The binder covers a patch of strand and loop, bordered by charged helical residues, on ribosome-binding factor A from an unclassified Lentisphaerota bacterium. All structures and binding outcomes here are computed, not measured.

Target: MPAPDRMVRVNEILKREIADLLEKEKLMDGEYLVSVTGVSTSPNLRNAFVGISVLGGNEQIERDILRSLYKRRKELQRIIAHDLKLKYTPVLHFKTDRNIEAGDKVLQILKGLENDETHDS

Starting binder, 65 residues: SKRAFDQELYRLLKATPNYLDLSVPEIIAIMREALRRVGFPLSGDEIEDYGRRVKRFLRRLKARQ

Predicted structure:
């Protein structure tokens, strides 16, 4: 069982590093400021749920930003894993504030799959 | 919520004359007013960090003019 303060520290580090990365990427040509509202990482560090918010955005802009993030997800994940020297590259799941509770439920599901998961790729 | 806070912050910024030229302390003062109106929890360190990010963002917007 992972220690709670260790997970808090991991989430804080990821939150800051992801926020820095998203600012540098200048999504949608830098017209909006994308900020990270929180990070919730699975205990095995293989999955991280990343809440985002968009200054000056609306629901449609948020969707467009999320779509852009998912298109670049592997690149962003590689940069994060490299910069933080992580043993495993976490899969980043981007969502808005209104989907925070759904993200927590997905992490519970992924935690259950860790016990039965096989690598099928 | 952070979304509601960002919406109020942006509204207050846009209502400020020459908002693209605001200093970090001025941005933080506006952020604190938005926090008071929306009631979103941010620590002092988070306010400072976000204020600097907002300043960089406003600087980017100014450069596009």
């Amino acid at each position: 069982m992972p220690a709670p303060d260790r997970m808090v520290r991991v989430n804080e580090i990821l939150k800051r590093e992801i926020a820095d990365l998203l600012e540098k990427e200048k999504l949608m040509d830098g017209e909006y400021l994308v900020s990270v509202t929180g990070v919730s990482t699975s205990p095995n560090l293989r999955n991280a749920f990343v809440g985002i918010s968009v200054l000056g955005g609306n629901e449609q802009i948020e969707r467009d930003i999320l779509r852009s993030l998912y298109k670049r997800r592997k690149e962003l994940q590689r940069i994060i894993a490299h910069d933080l020297k992580l043993k495993y590259t976490p899969v980043l799941h981007f969502k808005t504030d209104r989907n925070i509770e759904a993200g927590d439920k997905v992490l519970q599901i992924l935690k259950g799959l860790e016990n039965d998961e096989t690598h099928d790729s | 919520s952070k979304r509601a806070f960002d919406q109020e912050l942006y509204r207050l910024l846009k209502a400020t004359p020459n908002y693209l030229d605001l200093s970090v302390p001025e941005i933080i003062a506006i952020m604190r007013e938005a926090l008071r109106r929306v009631g979103f929890p941010l620590s002092g360190d988070e306010i400072e960090d976000y204020g600097r990010r907002v300043k960089r963002f406003l600087r980017r917007l100014k450069a596009r003019q």

Each round is compared with the parent sequence, the best design so far.

## Round 1

Binder Arg3, in helix 1, salt-bridges target Glu62 and bonds to Asp97 through its backbone, close to Arg98. Does Arg3 to Gln improve or worsen binding?

Prediction: It improves it greatly and is carried forward. Gln3 hydrogen-bonds to target Glu62 and the Val54 backbone. A neutral amide probably avoids repulsion from Arg98.

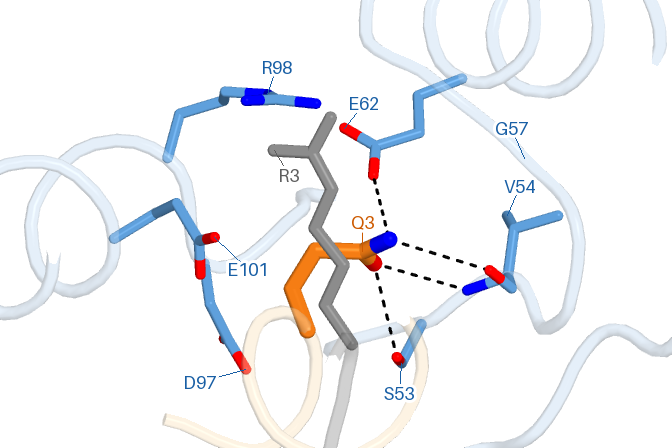
Arg3 to Gln near target Val54, Glu62 and Arg98, with the old side chain gray, the new orange and the target blue. Throughout, dashed lines are the polar contacts of just the one model drawn; the discussion ignores those that don't recur across predictions.

## Round 2

Binder Asp6, in helix 1, hydrogen-bonds to target Ser53 and rests against Leu55. Will Asp6 to Asn improve, impair or maintain binding?

Prediction: It likely impairs it severely. Asn6 adds a bond to target Ser35 while binder Lys2 loses its own, so the two may compete.

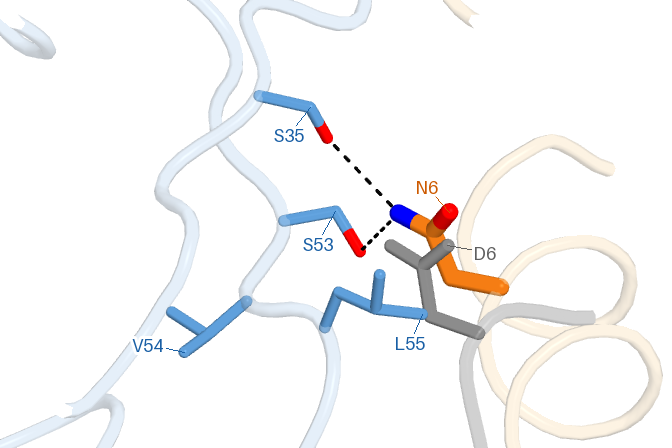
Asp6 to Asn near target Ser35 and Ser53.

## Round 3

Binder Arg37, in helix 2, has no steady target contact; Phe57, in helix 3, lies against target Glu31, Tyr32, Leu33 and Leu55. Is Arg37 to Tyr with Phe57 to Lys better, worse or the same?

Prediction: Much worse, with no reliable placement on the target. Charge may suit this largely nonpolar patch poorly, though neither substitution is isolated.

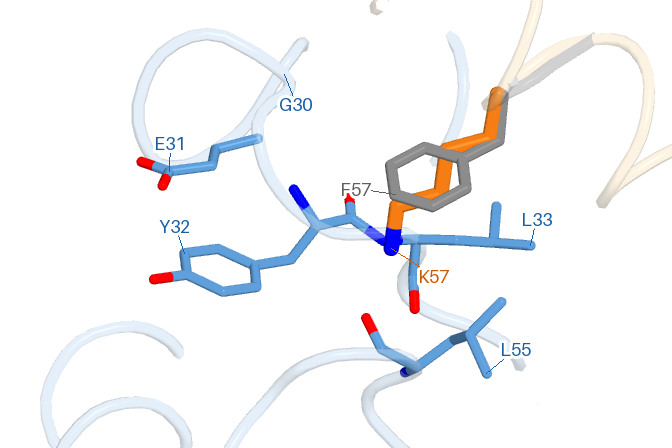
Phe57 to Lys, overlaid on the parent's pose, near target Leu33 and Leu55.

## Round 4

Binder Ala4, in helix 1, makes no lasting target contact; Val54, in helix 3, touches target Leu55. Do Ala4 to Lys and Val54 to Met tighten or loosen binding?

Prediction: They loosen it considerably. Lys4 finds no partner and Met54 adds target Leu33, but binder Leu9 loses Leu55 and Gln3 loses its bond to the target backbone. Methionine may crowd the interface.

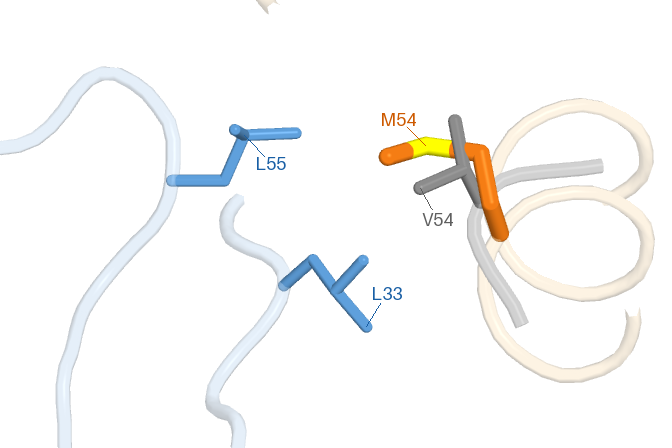
Val54 to Met near target Leu33 and Leu55.

## Round 5

Binder Phe57 covers target residues 31 to 33 and Leu55. Claim: Phe57 to Met makes a better binder. Agree or disagree?

Prediction: Disagree; it binds far worse, and its position is uncertain. A flexible nonpolar chain apparently cannot replace the flat ring.

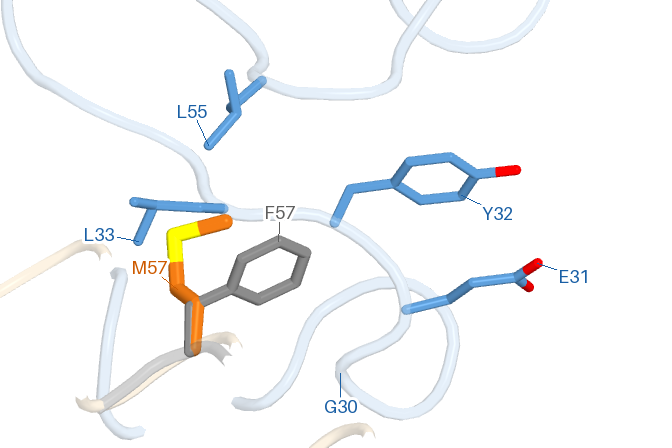
Phe57 to Met, overlaid on the parent's pose, near target Tyr32 and Leu33.

## Round 6

Binder Leu9, in helix 1, shares target Leu55 with Phe57. Do Leu9 to Phe and Phe57 to Tyr improve or worsen binding?

Prediction: Neither; the pair looks neutral, and the parent stays. Both retain their packing, and Tyr57 bonds to the target Glu31 backbone. Gains may be offset as binder Gln3 loses both hydrogen bonds and Tyr50 leaves target Leu33.

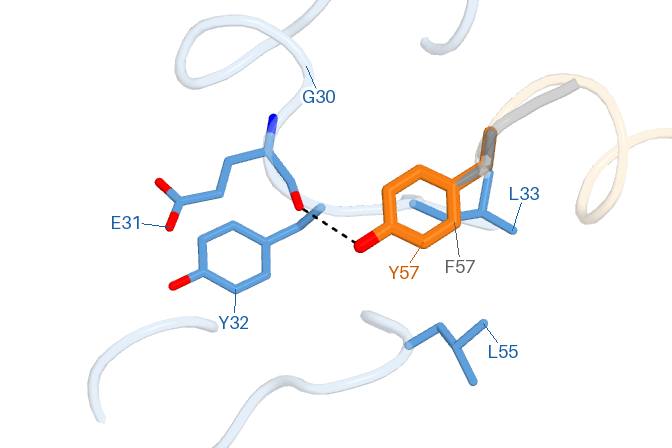
Phe57 to Tyr near target Glu31 and Leu33.

## Round 7

Binder Gln3 bonds to target Glu62 and the Val54 backbone. Will Gln3 to Asn improve, impair or maintain binding?

Prediction: It likely impairs it. Asn3 bonds only to target Asp97, through its own backbone. One carbon shorter, the amide probably cannot reach its former partners.

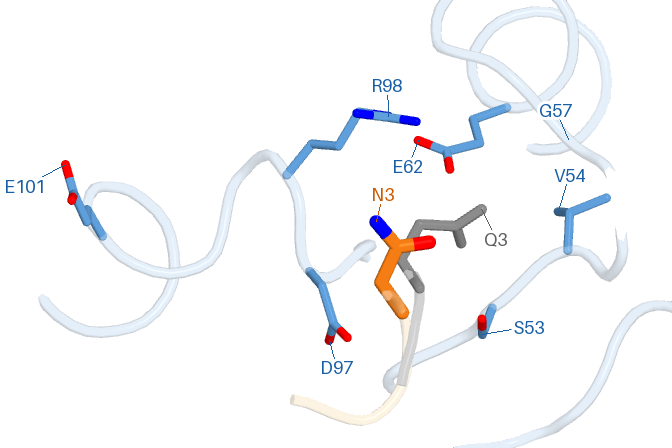
Gln3 to Asn near target Val54, Glu62 and Asp97.

## Round 8

Binder Lys2, in helix 1, bonds to target Ser35 and touches Thr37 and Ser53. Is Lys2 to Tyr better, worse or the same?

Prediction: About the same, so Lys2 stays. The ring covers all three residues and binder Tyr50 takes over the Ser35 bond, while Gln3 loses its bond to target Val54. The changes seem to cancel.

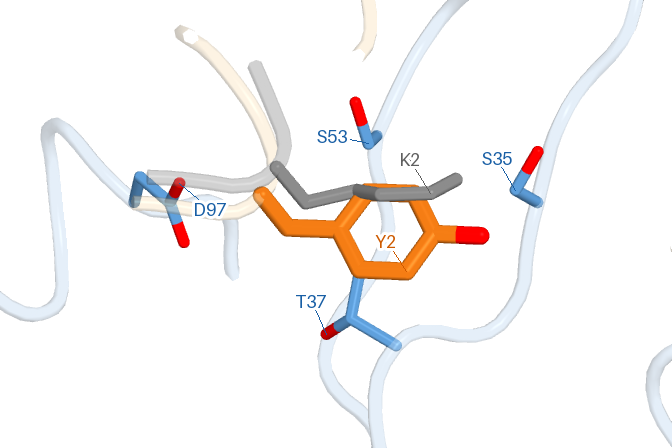
Lys2 to Tyr near target Ser35, Thr37 and Ser53.

## Round 9

Binder Lys2 and Asp6 bond to target Ser35 and Ser53, respectively. Do Lys2 to Tyr and Asp6 to Asn together tighten or loosen binding?

Prediction: They tighten it, and both are carried forward. Tyr2 lies over target Ser35 and Thr37, Asn6 bonds to both serines, and binder Tyr50 also bonds to Ser35. Neither substitution helps alone. Perhaps Lys2 favors a negative neighbor, or competes with Asn6, whereas tyrosine suits the amide.

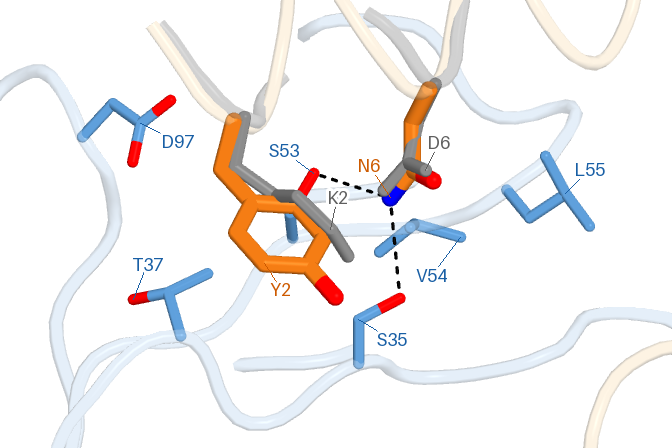
Lys2 to Tyr and Asp6 to Asn near target Ser35, Thr37 and Ser53.

## Round 10

Binder Ser1 grazes target Asp97, and Arg64, ending helix 3, skims target residues 29 to 31. Claim: Ser1 to Asn with Arg64 to Lys binds better. Agree or disagree?

Prediction: Disagree; it is about equal, and the parent stays. Asn1 bonds to target Glu101 and Lys64 salt-bridges Asp29, but such peripheral, probably exposed contacts may add little.

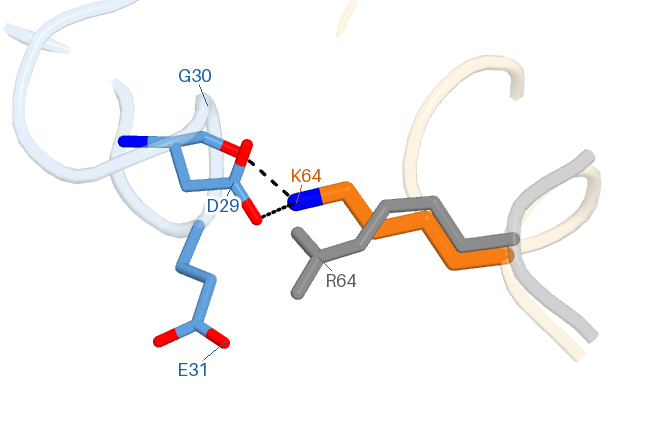
Arg64 to Lys near target Asp29.

## Round 11

In helix 3, binder Tyr50 touches target Leu33 and bonds to Ser35, while Leu61 brushes Gly30 and Glu31. Do Tyr50 to Pro and Leu61 to Glu improve or worsen binding?

Prediction: They worsen it sharply, leaving no dependable pose. Proline may disrupt the helix, and glutamate may repel target Glu31; either could be responsible.

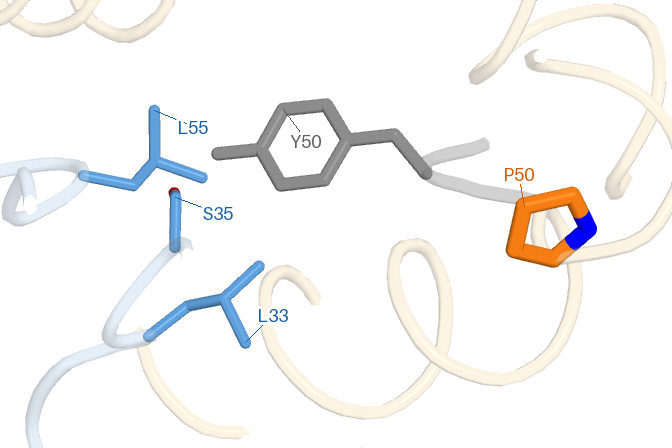
Tyr50 to Pro, overlaid on the parent's pose, near target Leu33 and Ser35.

## Round 12

Binder Tyr10, in helix 1, rests on target Leu55 and Gly56; Arg64 lightly touches the Asp29 loop. Will Tyr10 to His with Arg64 to Met improve, impair or maintain binding?

Prediction: It likely impairs it severely. The complex is too uncertain for contacts to explain the loss or separate the substitutions.

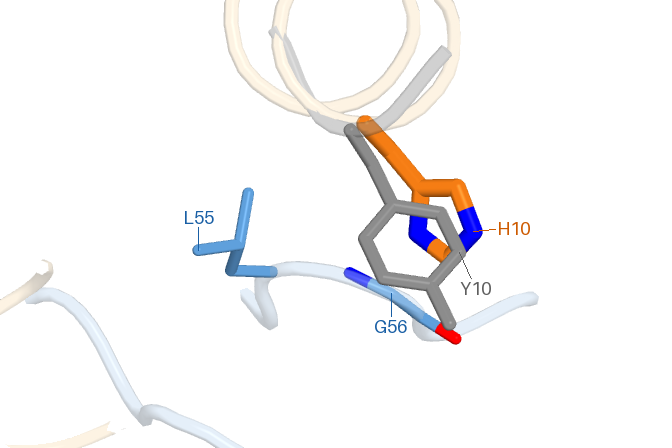
Tyr10 to His, overlaid on the parent's pose, near target Leu55 and Gly56.

## Round 13

Binder Ser1 sits at the fringe by target Asp97; Arg60, in helix 3, leans on target Lys26. Is Ser1 to Ala with Arg60 to Glu better, worse or the same?

Prediction: Much worse. Ala1 bonds to Asp97 through its backbone, but Glu60 has no steady contact. Its charge may be unwelcome near target Glu23, though the pairing leaves this unproven.

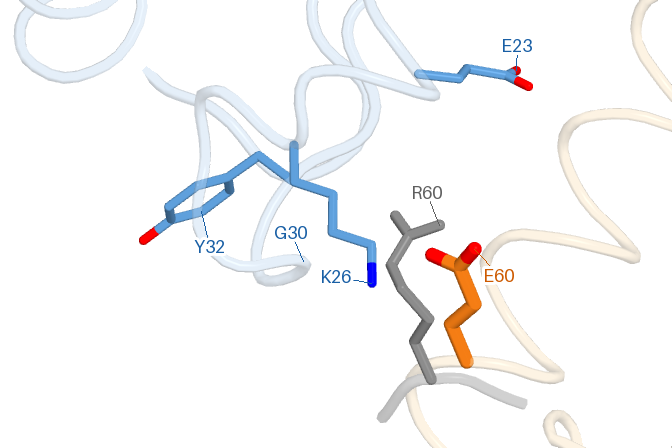
Arg60 to Glu near target Glu23 and Lys26.

## Round 14

Binder Tyr10 contacts target Leu55 and Gly56, and Arg60 contacts Lys26. Do Tyr10 to Gly and Arg60 to Asn tighten or loosen binding?

Prediction: They tighten it, and both are carried forward. Each new residue makes only faint contact. However, binder Asn6 gains target Val54 and a backbone-to-backbone bond with Gly56, while Gln7 bonds to the Gly57 backbone. Removing the ring may let helix 1 settle closer, although Asn60 could also contribute.

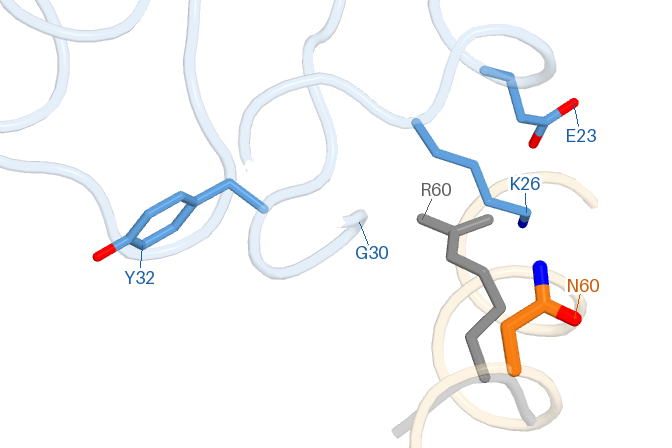
Arg60 to Asn near target Glu23 and Lys26.

## Round 15

Binder Tyr2 covers target Ser35 and Thr37; Gln3 now bonds to Ser53, Glu62 and the Gly57 backbone. Claim: Tyr2 to Phe with Gln3 to Tyr binds better. Agree or disagree?

Prediction: Disagree; it binds far worse. Phe2 keeps the packing, and Tyr3 bonds to target Glu62, Asp97 and Arg98. Yet binder Asn6 loses target Ser35 and Val54, and Glu46 loses its salt bridge to target Lys15. Extra bulk may shift the binder.

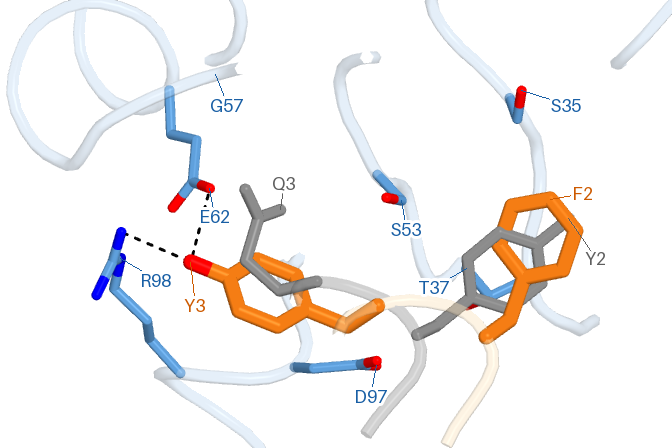
Tyr2 to Phe and Gln3 to Tyr near target Thr37, Glu62 and Arg98.

## Round 16

Binder Asn6 bonds to target Ser35, Ser53 and Gly56; Phe57 spans target residues 31 to 33 and Leu55. Do Asn6 to Leu and Phe57 to Leu improve or worsen binding?

Prediction: They worsen it greatly, and no convincing pose emerges. Leucine offers neither side-chain hydrogen bonds nor a ring, and either loss could matter.

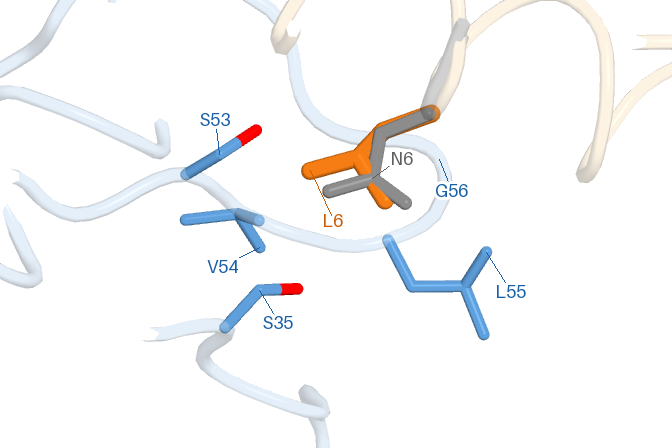
Asn6 to Leu, overlaid on the parent's pose, near target Ser35 and Ser53.

## What the target wants

The best design comes from round 14 and is predicted to bind far better than the start, with a confidently modelled interface.

Final binder: SYQAFNQELGRLLKATPNYLDLSVPEIIAIMREALRRVGFPLSGDEIEDYGRRVKRFLRNLKARQ

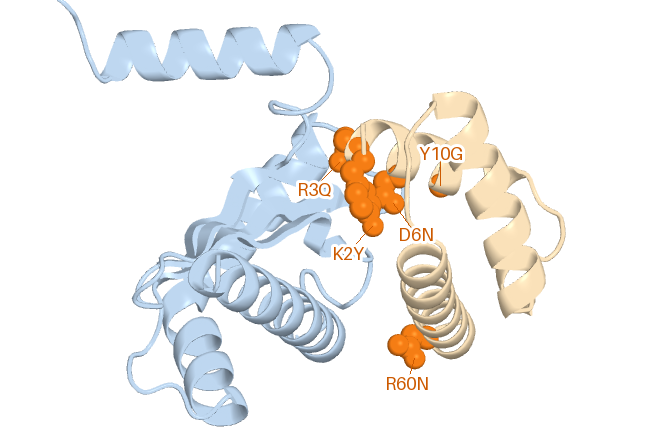
The final complex, target pale blue and binder pale orange, with side chains that differ from the start as orange spheres.

In binder helix 1, the predictions favor glutamine at position 3 to reach target Glu62, and Tyr2 paired with Asn6 over target Ser35, Thr37 and Ser53. Gly10, tested only alongside Asn60, appears to allow close approach to the target's Gly56 loop.

They also favor an aromatic ring at binder position 57, joined by Leu9, Leu13, Tyr50 and Val54 around target Leu33 and Leu55. At the rim, binder Glu46 pairs with target Lys15, Arg53 with Asp20 and Glu23, and Arg56 with Glu23, though these three binder positions go unvaried.

The predictions argue against nonaromatic residues at binder position 57, arginine or asparagine at 3, and Asn6 beside Lys2. On evidence from paired substitutions only, they also discourage Tyr3, Leu6, Pro50, Met54 and glutamate at 60 or 61.